Single and paired substitutions in a nanobody against a DUF4258 domain-containing protein

Target, DUF4258 domain-containing protein: MRNEKITYRLHSVKRMFERKISAEEVRYVLETGEAIEEYPDDTPYPSRLILGCYKGRIIHIVAANNRLDEEIIVITVYEPDPSEWDQECKKRIR
Binder, the starting nanobody, with both chains numbered straight along the sequence shown: QVQLVESGGGLVQAGGSLRLSCTASGYPVSIILMAWYRQAPGKERELVAAILESGSTRYADSVKGRFTISRDNTKNTVSLQMDSLKPEDTAVYYCNAFLENKRRGTATEFWGQGTQVTVSS

Predicted complex (target, then binder):
Amino acid sequence: MRNEKITYRLHSVKRMFERKISAEEVRYVLETGEAIEEYPDDTPYPSRLILGCYKGRIIHIVAANNRLDEEIIVITVYEPDPSEWDQECKKRIR
Amino acid sequence: QVQLVESGGGLVQAGGSLRLSCTASGYPVSIILMAWYRQAPGKERELVAAILESGSTRYADSVKGRFTISRDNTKNTVSLQMDSLKPEDTAVYYCNAFLENKRRGTATEFWGQGTQVTVSS
């Protein structure tokens, strides 16, 4: 089983409340989702955009991985805007 | 060590009231988001009520008008007042919180151990 600690930037907690996204949904997406973009220059840790689907709901999470401390940092959580993403929510629309 | 300490569960007759409390203790922390969940035997855990640090609240439809979540700004305590209790409210109630560690500027999720609420008919 995964033993990584999950921490959250404060605005992501507020977005979860506002968008009615539970910590259970976040854990599900972090555990089962697909990284669709990488942000290697993000500081203090590289981050990535993860796509997941929980009970028909498509969710994007930007998360960084602090491998030294076995910690995943949730930077933001949202439902993709269909005007900004393709039909599968995997590629940005230019 | 940060801990969530729950109190207030028990046995009550239908139509009665209980008040659950959850206090965050440990290093300097503040409550960003606190929620009560419940799980009845054979059912999935469900959100009952939540309160954001701003005071904004959210309730499950099944408890609206009967349950009130509130926050004591001076004690890092969040309470759930449960009125007009029904047998279908019988469940283990869990305190869930996102607590900010001010030294790091991030929040971590914590769960209480759960407290049994039993409503007899």
């Amino acid at each position: 089983m995964r033993n990584e600690k999950i921490t959250y930037r404060l605005h992501s907690v507020k977005r979860m409340f506002e968008r009615k996204i539970s910590a259970e949904e976040v854990r599900y997406v972090l555990e089962t989702g697909e990284a669709i973009e990488e942000y290697p220059d993000d500081t203090p840790y590289p981050s990535r955009l993860i796509l997941g689907c929980y009970k028909g709901r498509i969710i994007h999470i930007v998360a960084a991985n602090n491998r030294l401390d076995e910690e995943i940092i949730v930077i933001t959580v949202y439902e993709p805007d269909p005007s900004e993403w393709d039909q599968e929510c995997k590629k940005r629309i230019r | 060590q940060v801990q969530l300490v729950e109190s207030g569960g028990g046995l009550v007759q239908a139509g009665g009231s209980l008040r659950l409390s959850c206090t965050a203790s440990g290093y300097p922390v503040s409550i960003i988001l606190m929620a009560w969940y419940r799980q009845a035997p054979g059912k999935e855990r469900e959100l009952v009520a939540a309160i954001l640090e701003s005071g904004s609240t959210r309730y499950a439809d099944s408890v609206k008008g009967r349950f009130t979540i509130s926050r004591d700004n001076t004690k890092n305590t969040v309470s759930l007042q449960m009125d007009s209790l029904k047998p279908e409210d019988t469940a283990v109630y869990y305190c869930n919180a996102f607590l900010e560690n001010k030294r790091r500027g991030t929040a971590t999720e914590f769960w209480g151990q759960g407290t049994q609420v039993t409503v007899s008919s």
The structures and the binding outcomes below are all computed from modelled interfaces; none is measured.

Trial 1. Is it correct to say that the F98I variant is predicted to outperform the parent, meaning the best design so far, in binding the target? F98 sits in CDR3 of the binder, where its aromatic ring rests against Y8 on a strand of the target and V13 and M16 on a helix.
Result: Incorrect; it is predicted to underperform by a wide margin, and the starting design remains the parent. The model no longer places I98 with confidence, so there are no new contacts to read. A likely reason is that isoleucine, though greasy, has no ring to set against Y8 and its neighbors.

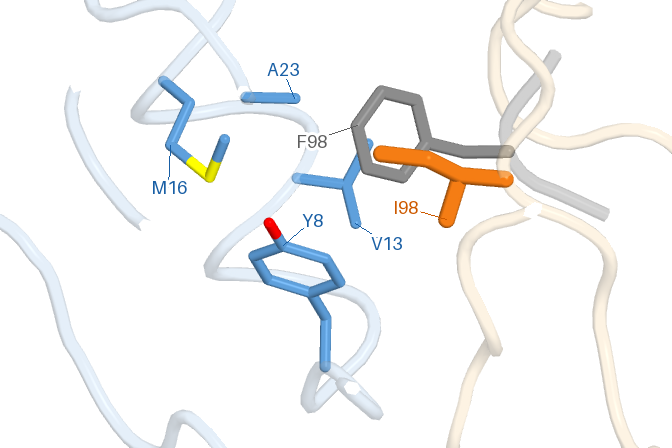
F98I in close-up, with the old side chain in gray, the new one in orange and target residues Y8, V13, M16 and A23 in blue. The close-ups each come from a single predicted structure, whose polar contacts are dashed; only those that persist from model to model count as bonds in the text.

Trial 2. Which better describes the E109K variant, going by the prediction: a stronger binder than the parent, or a weaker one? E109 lies near the end of CDR3. It forms a salt bridge with the target's R27 and also touches A23, both on a helix.
Result: A weaker one, by a large predicted margin; the parent is unchanged. The interface around K109 is not modelled reliably. The substitution swaps a negative charge for a positive one facing R27, so repulsion in place of attraction probably explains the drop.

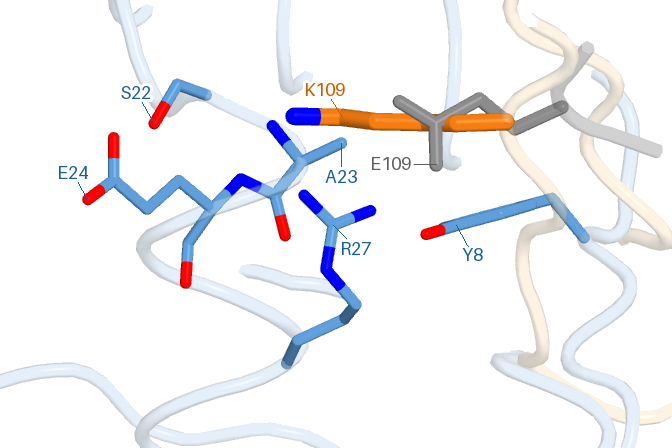
E109K in close-up, the variant laid onto the earlier design's pose, with target residues Y8, S22, A23, E24 and R27.

Trial 3. Could you give a best estimate of whether F98V strengthens, weakens or preserves predicted binding to the target? The parent still has F98, in contact with the target's Y8, V13 and M16.
Result: Weakens, by this estimate, and severely; the parent stays. Again the model offers no trustworthy placement for the new side chain. Valine is smaller than phenylalanine and also lacks a ring, so the result agrees with F98I: an aliphatic side chain seems a poor substitute here.

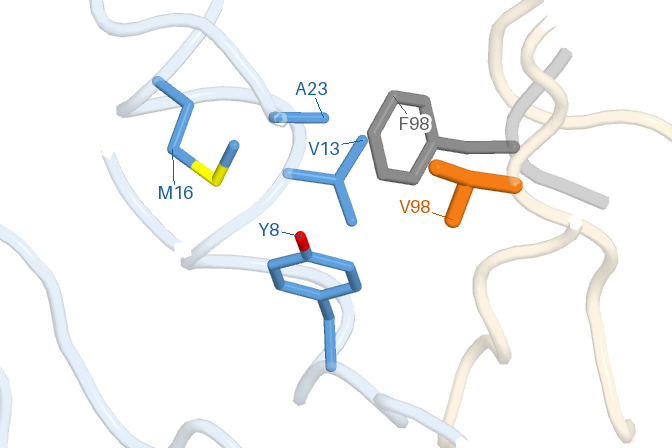
F98V in close-up, with target residues Y8, V13, M16 and A23.

Trial 4. Is the target predicted to be held less tightly after I32M and T106A together? I32, in CDR1, touches L10 and V13 on the target's helix. T106, in CDR3, rests on Y8.
Result: Yes, much less tightly, according to the prediction, and the parent is kept. Neither M32 nor A106 is positioned with confidence. Because the two substitutions arrive together, the loss can't be assigned to either one. Alanine does give T106's neighbors less to touch, but this trial alone can't show that this matters.

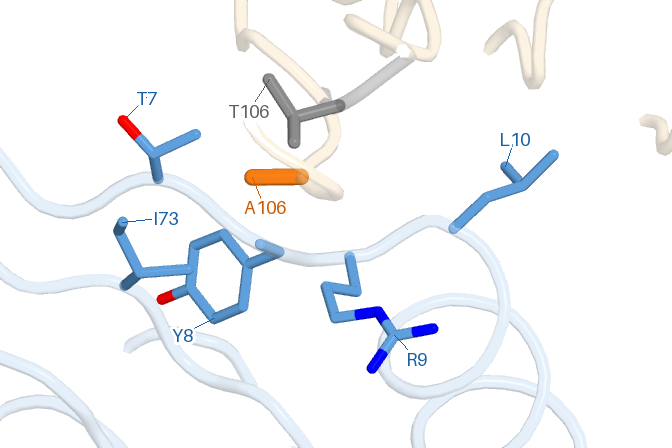
T106A in close-up, with target residues T7, Y8, R9, L10 and I73.

Trial 5. Is the interaction with the target likely to be reinforced by R58W and E100M together? R58, in CDR2, lies along F17 and K20 of the target, and its side chain hydrogen-bonds to the backbone of F17. E100, in CDR3, touches L10.
Result: No, likely left as is; the pair is predicted to bind about as well as the parent, which stays in place. W58 keeps contact with F17 and K20 but gives up the hydrogen bond, while M100 has no lasting contact with the target. The broad aromatic surface of tryptophan may make up for the lost bond, though the pairing leaves each share unknown.

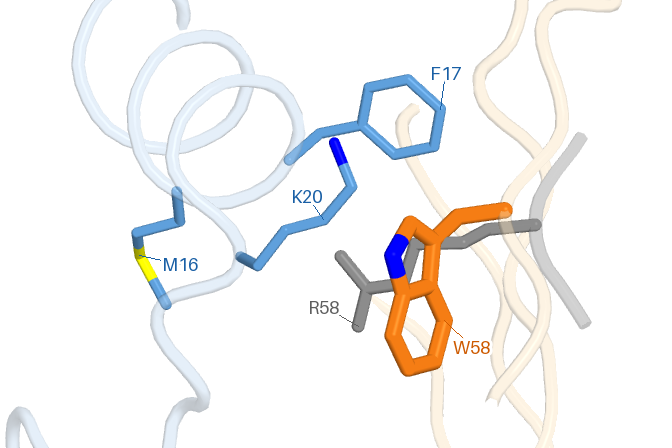
R58W in close-up, with target residues M16, F17 and K20.

Trial 6. Thinking about R58Y for the binder: is it worth it? This trial changes position 58 alone. As before, the parent's R58 covers F17 and K20 and bonds to the backbone of F17.
Result: Not for binding; no real change is expected, and R58 stays in the parent. Y58 still lies against F17 and K20, without the hydrogen bond. The likely reading is that an aromatic ring against F17 can stand in for what arginine provides.

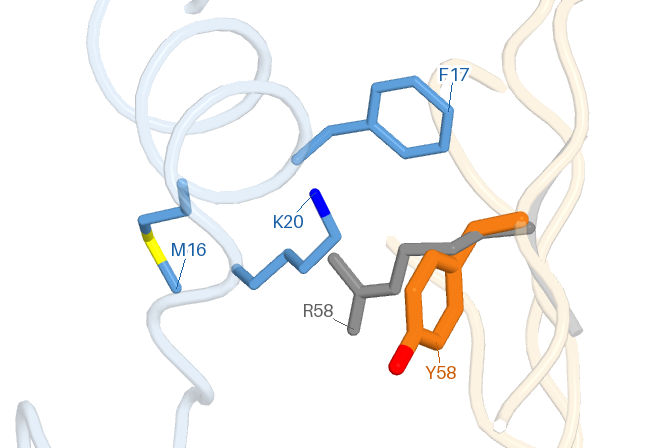
R58Y in close-up, with target residues M16, F17 and K20.

Trial 7. Is it correct to say that the A107G variant is predicted to outperform the parent in binding the target? A107, in CDR3, pairs with the target's Y8 through a hydrogen bond between the two backbones.
Result: Incorrect; it is predicted to underperform badly, so the parent stands. Yet G107 keeps the same backbone hydrogen bond with Y8. The listed contacts therefore don't explain the loss. All that is plain is that the substitution removes a methyl group, the only side chain alanine has.

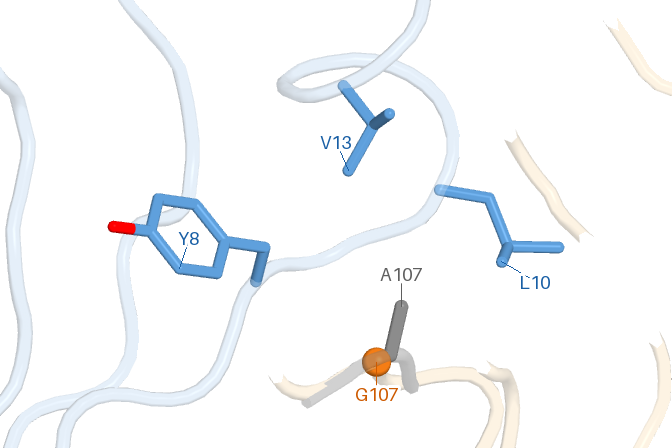
A107G in close-up, with target residues Y8, L10 and V13.

Trial 8. Which better describes the L33A variant, going by the prediction: a stronger binder than the parent, or a weaker one? L33, in CDR1, sits against V13 and F17, two greasy residues on the target's helix.
Result: A weaker one, by prediction, with a plain loss rather than one of the largest; the parent carries on. A33 makes only slight contact with V13 and none with F17. Alanine is probably too small to fill the space leucine occupies between these residues.

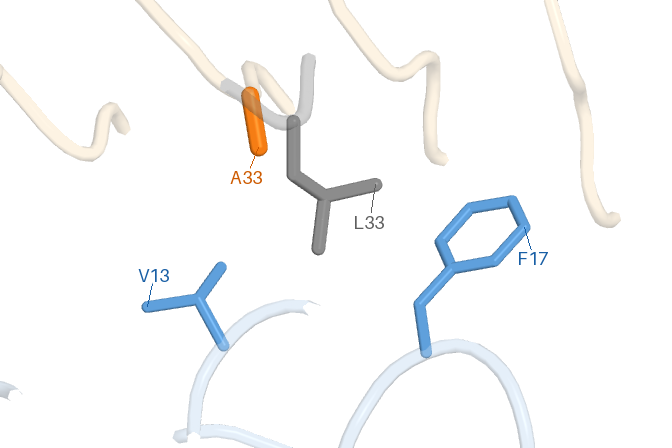
L33A in close-up, with target residues V13 and F17.

Trial 9. Could you give a best estimate of whether F98I and G105Y together strengthen, weaken or preserve predicted binding to the target? F98 contacts Y8, V13 and M16. G105, also in CDR3, has only a faint contact with L10.
Result: Weakens, by this estimate, and heavily; the parent is retained. Neither new side chain is placed reliably. F98I alone already gives a large predicted loss, so this trial shows only that G105Y does not rescue it. Whether tyrosine at 105 helps or harms by itself stays open.

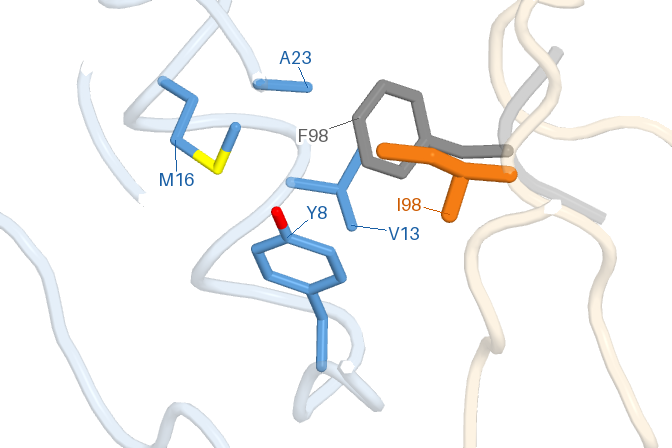
F98I in close-up, with target residues Y8, V13, M16 and A23.

Trial 10. Is the target predicted to be held less tightly after R58H? R58 still spans F17 and K20 in the parent, with its side chain bonded to the backbone of F17.
Result: No, about equally tightly, as far as the model can tell, and the parent does not change. H58 keeps both contacts and the hydrogen bond, and adds a contact with E18. Histidine is both aromatic and polar, which probably lets it replace arginine at little cost.

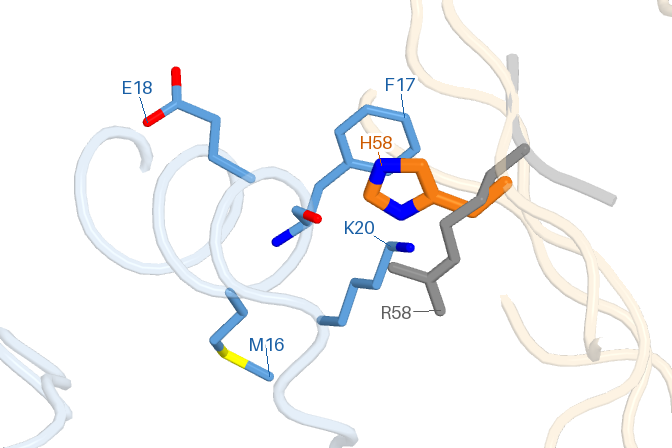
R58H in close-up, with target residues M16, F17, E18 and K20.

Trial 11. Is the interaction with the target likely to be reinforced by K102R and G105D together? Both residues are in CDR3. K102 has no lasting contact with the target, and G105 only grazes L10.
Result: Yes, likely reinforced; the variant is predicted to bind better and becomes the new parent, carrying R102 and D105. D105 forms a salt bridge with the target's R9, contacts L10 and shares a backbone hydrogen bond with it. T106 now also reaches T7 and R9, while F98 loses M16. R102 still touches nothing steadily. The contacts point to D105, whose negative charge suits R9, but no trial separates the two substitutions.

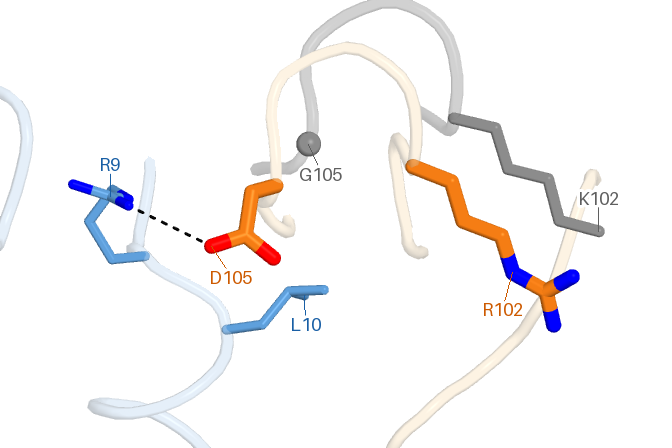
G105D and K102R in close-up, with target residues R9 and L10.

Trial 12. Thinking about T106S for the binder: is it worth it? In the new parent, T106 rests on T7, Y8 and R9 along the target's strand.
Result: Probably not; binding is predicted to fall sharply, and the parent keeps T106. S106 has only faint contact with T7, Y8, R9 and L10, and the neighboring salt bridge between D105 and R9 disappears. Serine is threonine without its methyl group, so the lost bulk likely weakens the predicted hold on this strand.

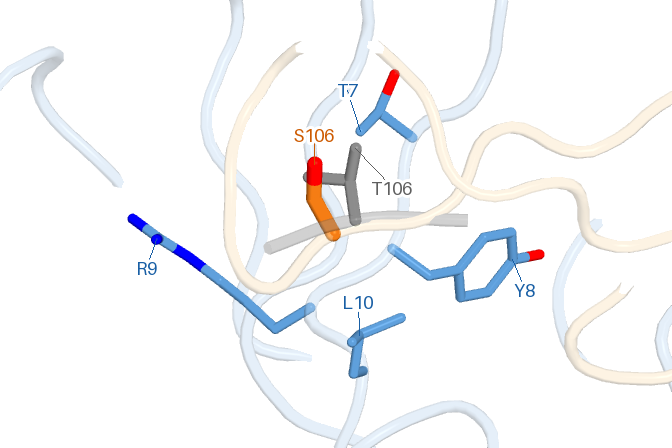
T106S in close-up, with target residues T7, Y8, R9 and L10.

Trial 13. Is it correct to say that the T106W variant is predicted to outperform the parent in binding the target? The position is the same, but the change now runs toward a much larger side chain. T106 touches T7, Y8 and R9.
Result: Incorrect; predicted performance is on par, and the parent stays. W106 keeps those three contacts and adds I73. Elsewhere, E53 forms a salt bridge with K14, L52 touches K14, and R58 bonds to the backbone of F17. Against that, D105 loses its salt bridge with R9, R104 loses its own with E71, and E100 leaves L10. These gains and losses may roughly cancel.

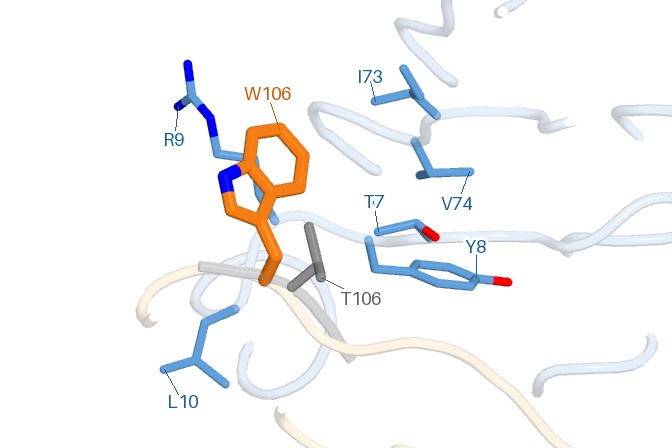
T106W in close-up, with target residues T7, Y8, R9, L10, I73 and V74.

Trial 14. Which better describes the F98Y variant, going by the prediction: a stronger binder than the parent, or a weaker one? In this parent, F98 touches Y8 and V13 of the target.
Result: A stronger one, by prediction, and the variant with Y98 becomes the parent. Y98 keeps the same two contacts. New ones appear nearby: T108 hydrogen-bonds to T7, the backbone of E109 bonds to that of I6, and W111 touches A23. Tyrosine retains the ring and adds a polar hydroxyl, which seems to suit this spot, though the contacts don't show how it brings about the changes around it.

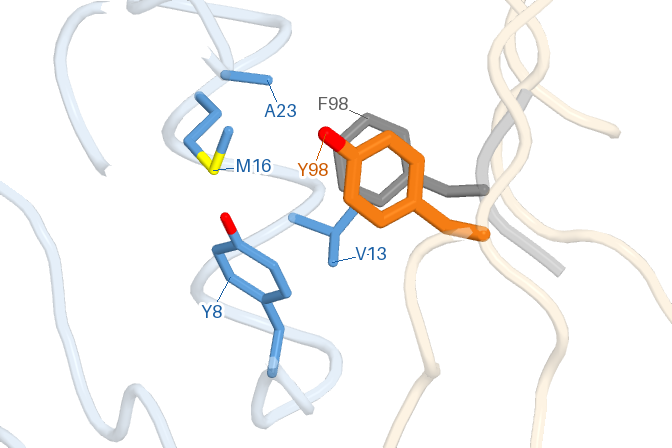
F98Y in close-up, with target residues Y8, V13, M16 and A23.

Trial 15. Could you give a best estimate of whether R58L strengthens, weakens or preserves predicted binding to the target? In the current parent, R58 lies against F17 and K20, without the earlier hydrogen bond.
Result: Weakens, by this estimate, and by a large margin; R58 remains in the parent. L58 still touches F17 and K20, but I32 loses K14 and T108 loses its hydrogen bond to T7. Leucine has neither arginine's charge nor the ring of tryptophan, tyrosine or histidine, which may be why it fares worse than they do.

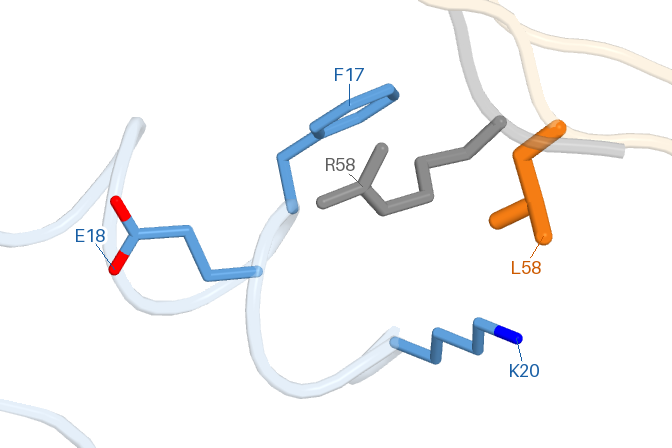
R58L in close-up, with target residues F17, E18 and K20.

Trial 16. Is the target predicted to be held less tightly after I32T? I32, in CDR1, now touches L10 and K14 on the target's helix.
Result: No, more tightly, by prediction, and the variant with T32 becomes the parent. T32 holds on to L10 and K14 and adds V13. Threonine is smaller and more polar than isoleucine, which probably sits better beside the charged K14 while still touching the greasy residues.

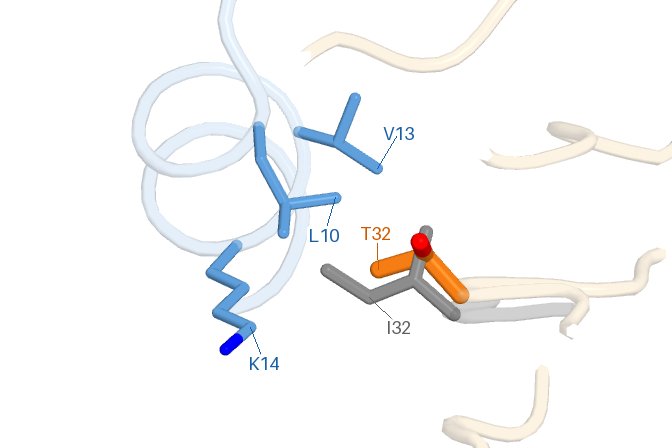
I32T in close-up, with target residues L10, V13 and K14.

The overall best is this last design, which carries I32T, F98Y, K102R and G105D and is predicted to bind far better than the starting nanobody: QVQLVESGGGLVQAGGSLRLSCTASGYPVSITLMAWYRQAPGKERELVAAILESGSTRYADSVKGRFTISRDNTKNTVSLQMDSLKPEDTAVYYCNAYLENRRRDTATEFWGQGTQVTVSS

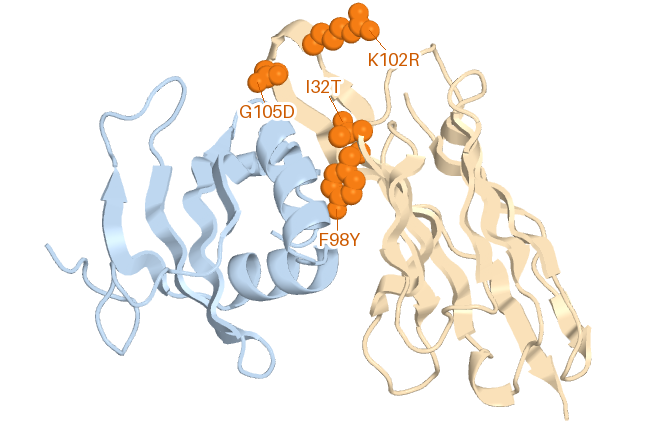
The whole final complex, with the target in pale blue, the binder in pale orange and the side chains that differ from the start as orange spheres.

What, then, does this target want from a binder? The predictions favor an aromatic residue at 98, against Y8 and V13: tyrosine does better than phenylalanine, while isoleucine and valine do far worse. At 33 they favor a side chain with leucine's bulk, to reach V13 and F17. At 32, a small, partly polar threonine is favored over isoleucine beside L10, V13 and K14; methionine was tried only alongside T106A, so it remains unjudged.

Position 58, over F17 and K20, is predicted to accept arginine, tyrosine or histidine about equally, and tryptophan in a pair; leucine is best avoided. At 106, on the strand from T7 to R9, threonine or tryptophan is favored over serine, and alanine is doubtful. Alanine at 107 is worth keeping, although the contacts don't say why glycine fares so poorly in the predictions.

Charge appears to matter as well. The predictions favor a negative residue at 109, facing the target's R27, and disfavor lysine there. They also appear to favor aspartate at 105, near the target's R9, with the caution that this substitution came together with K102R.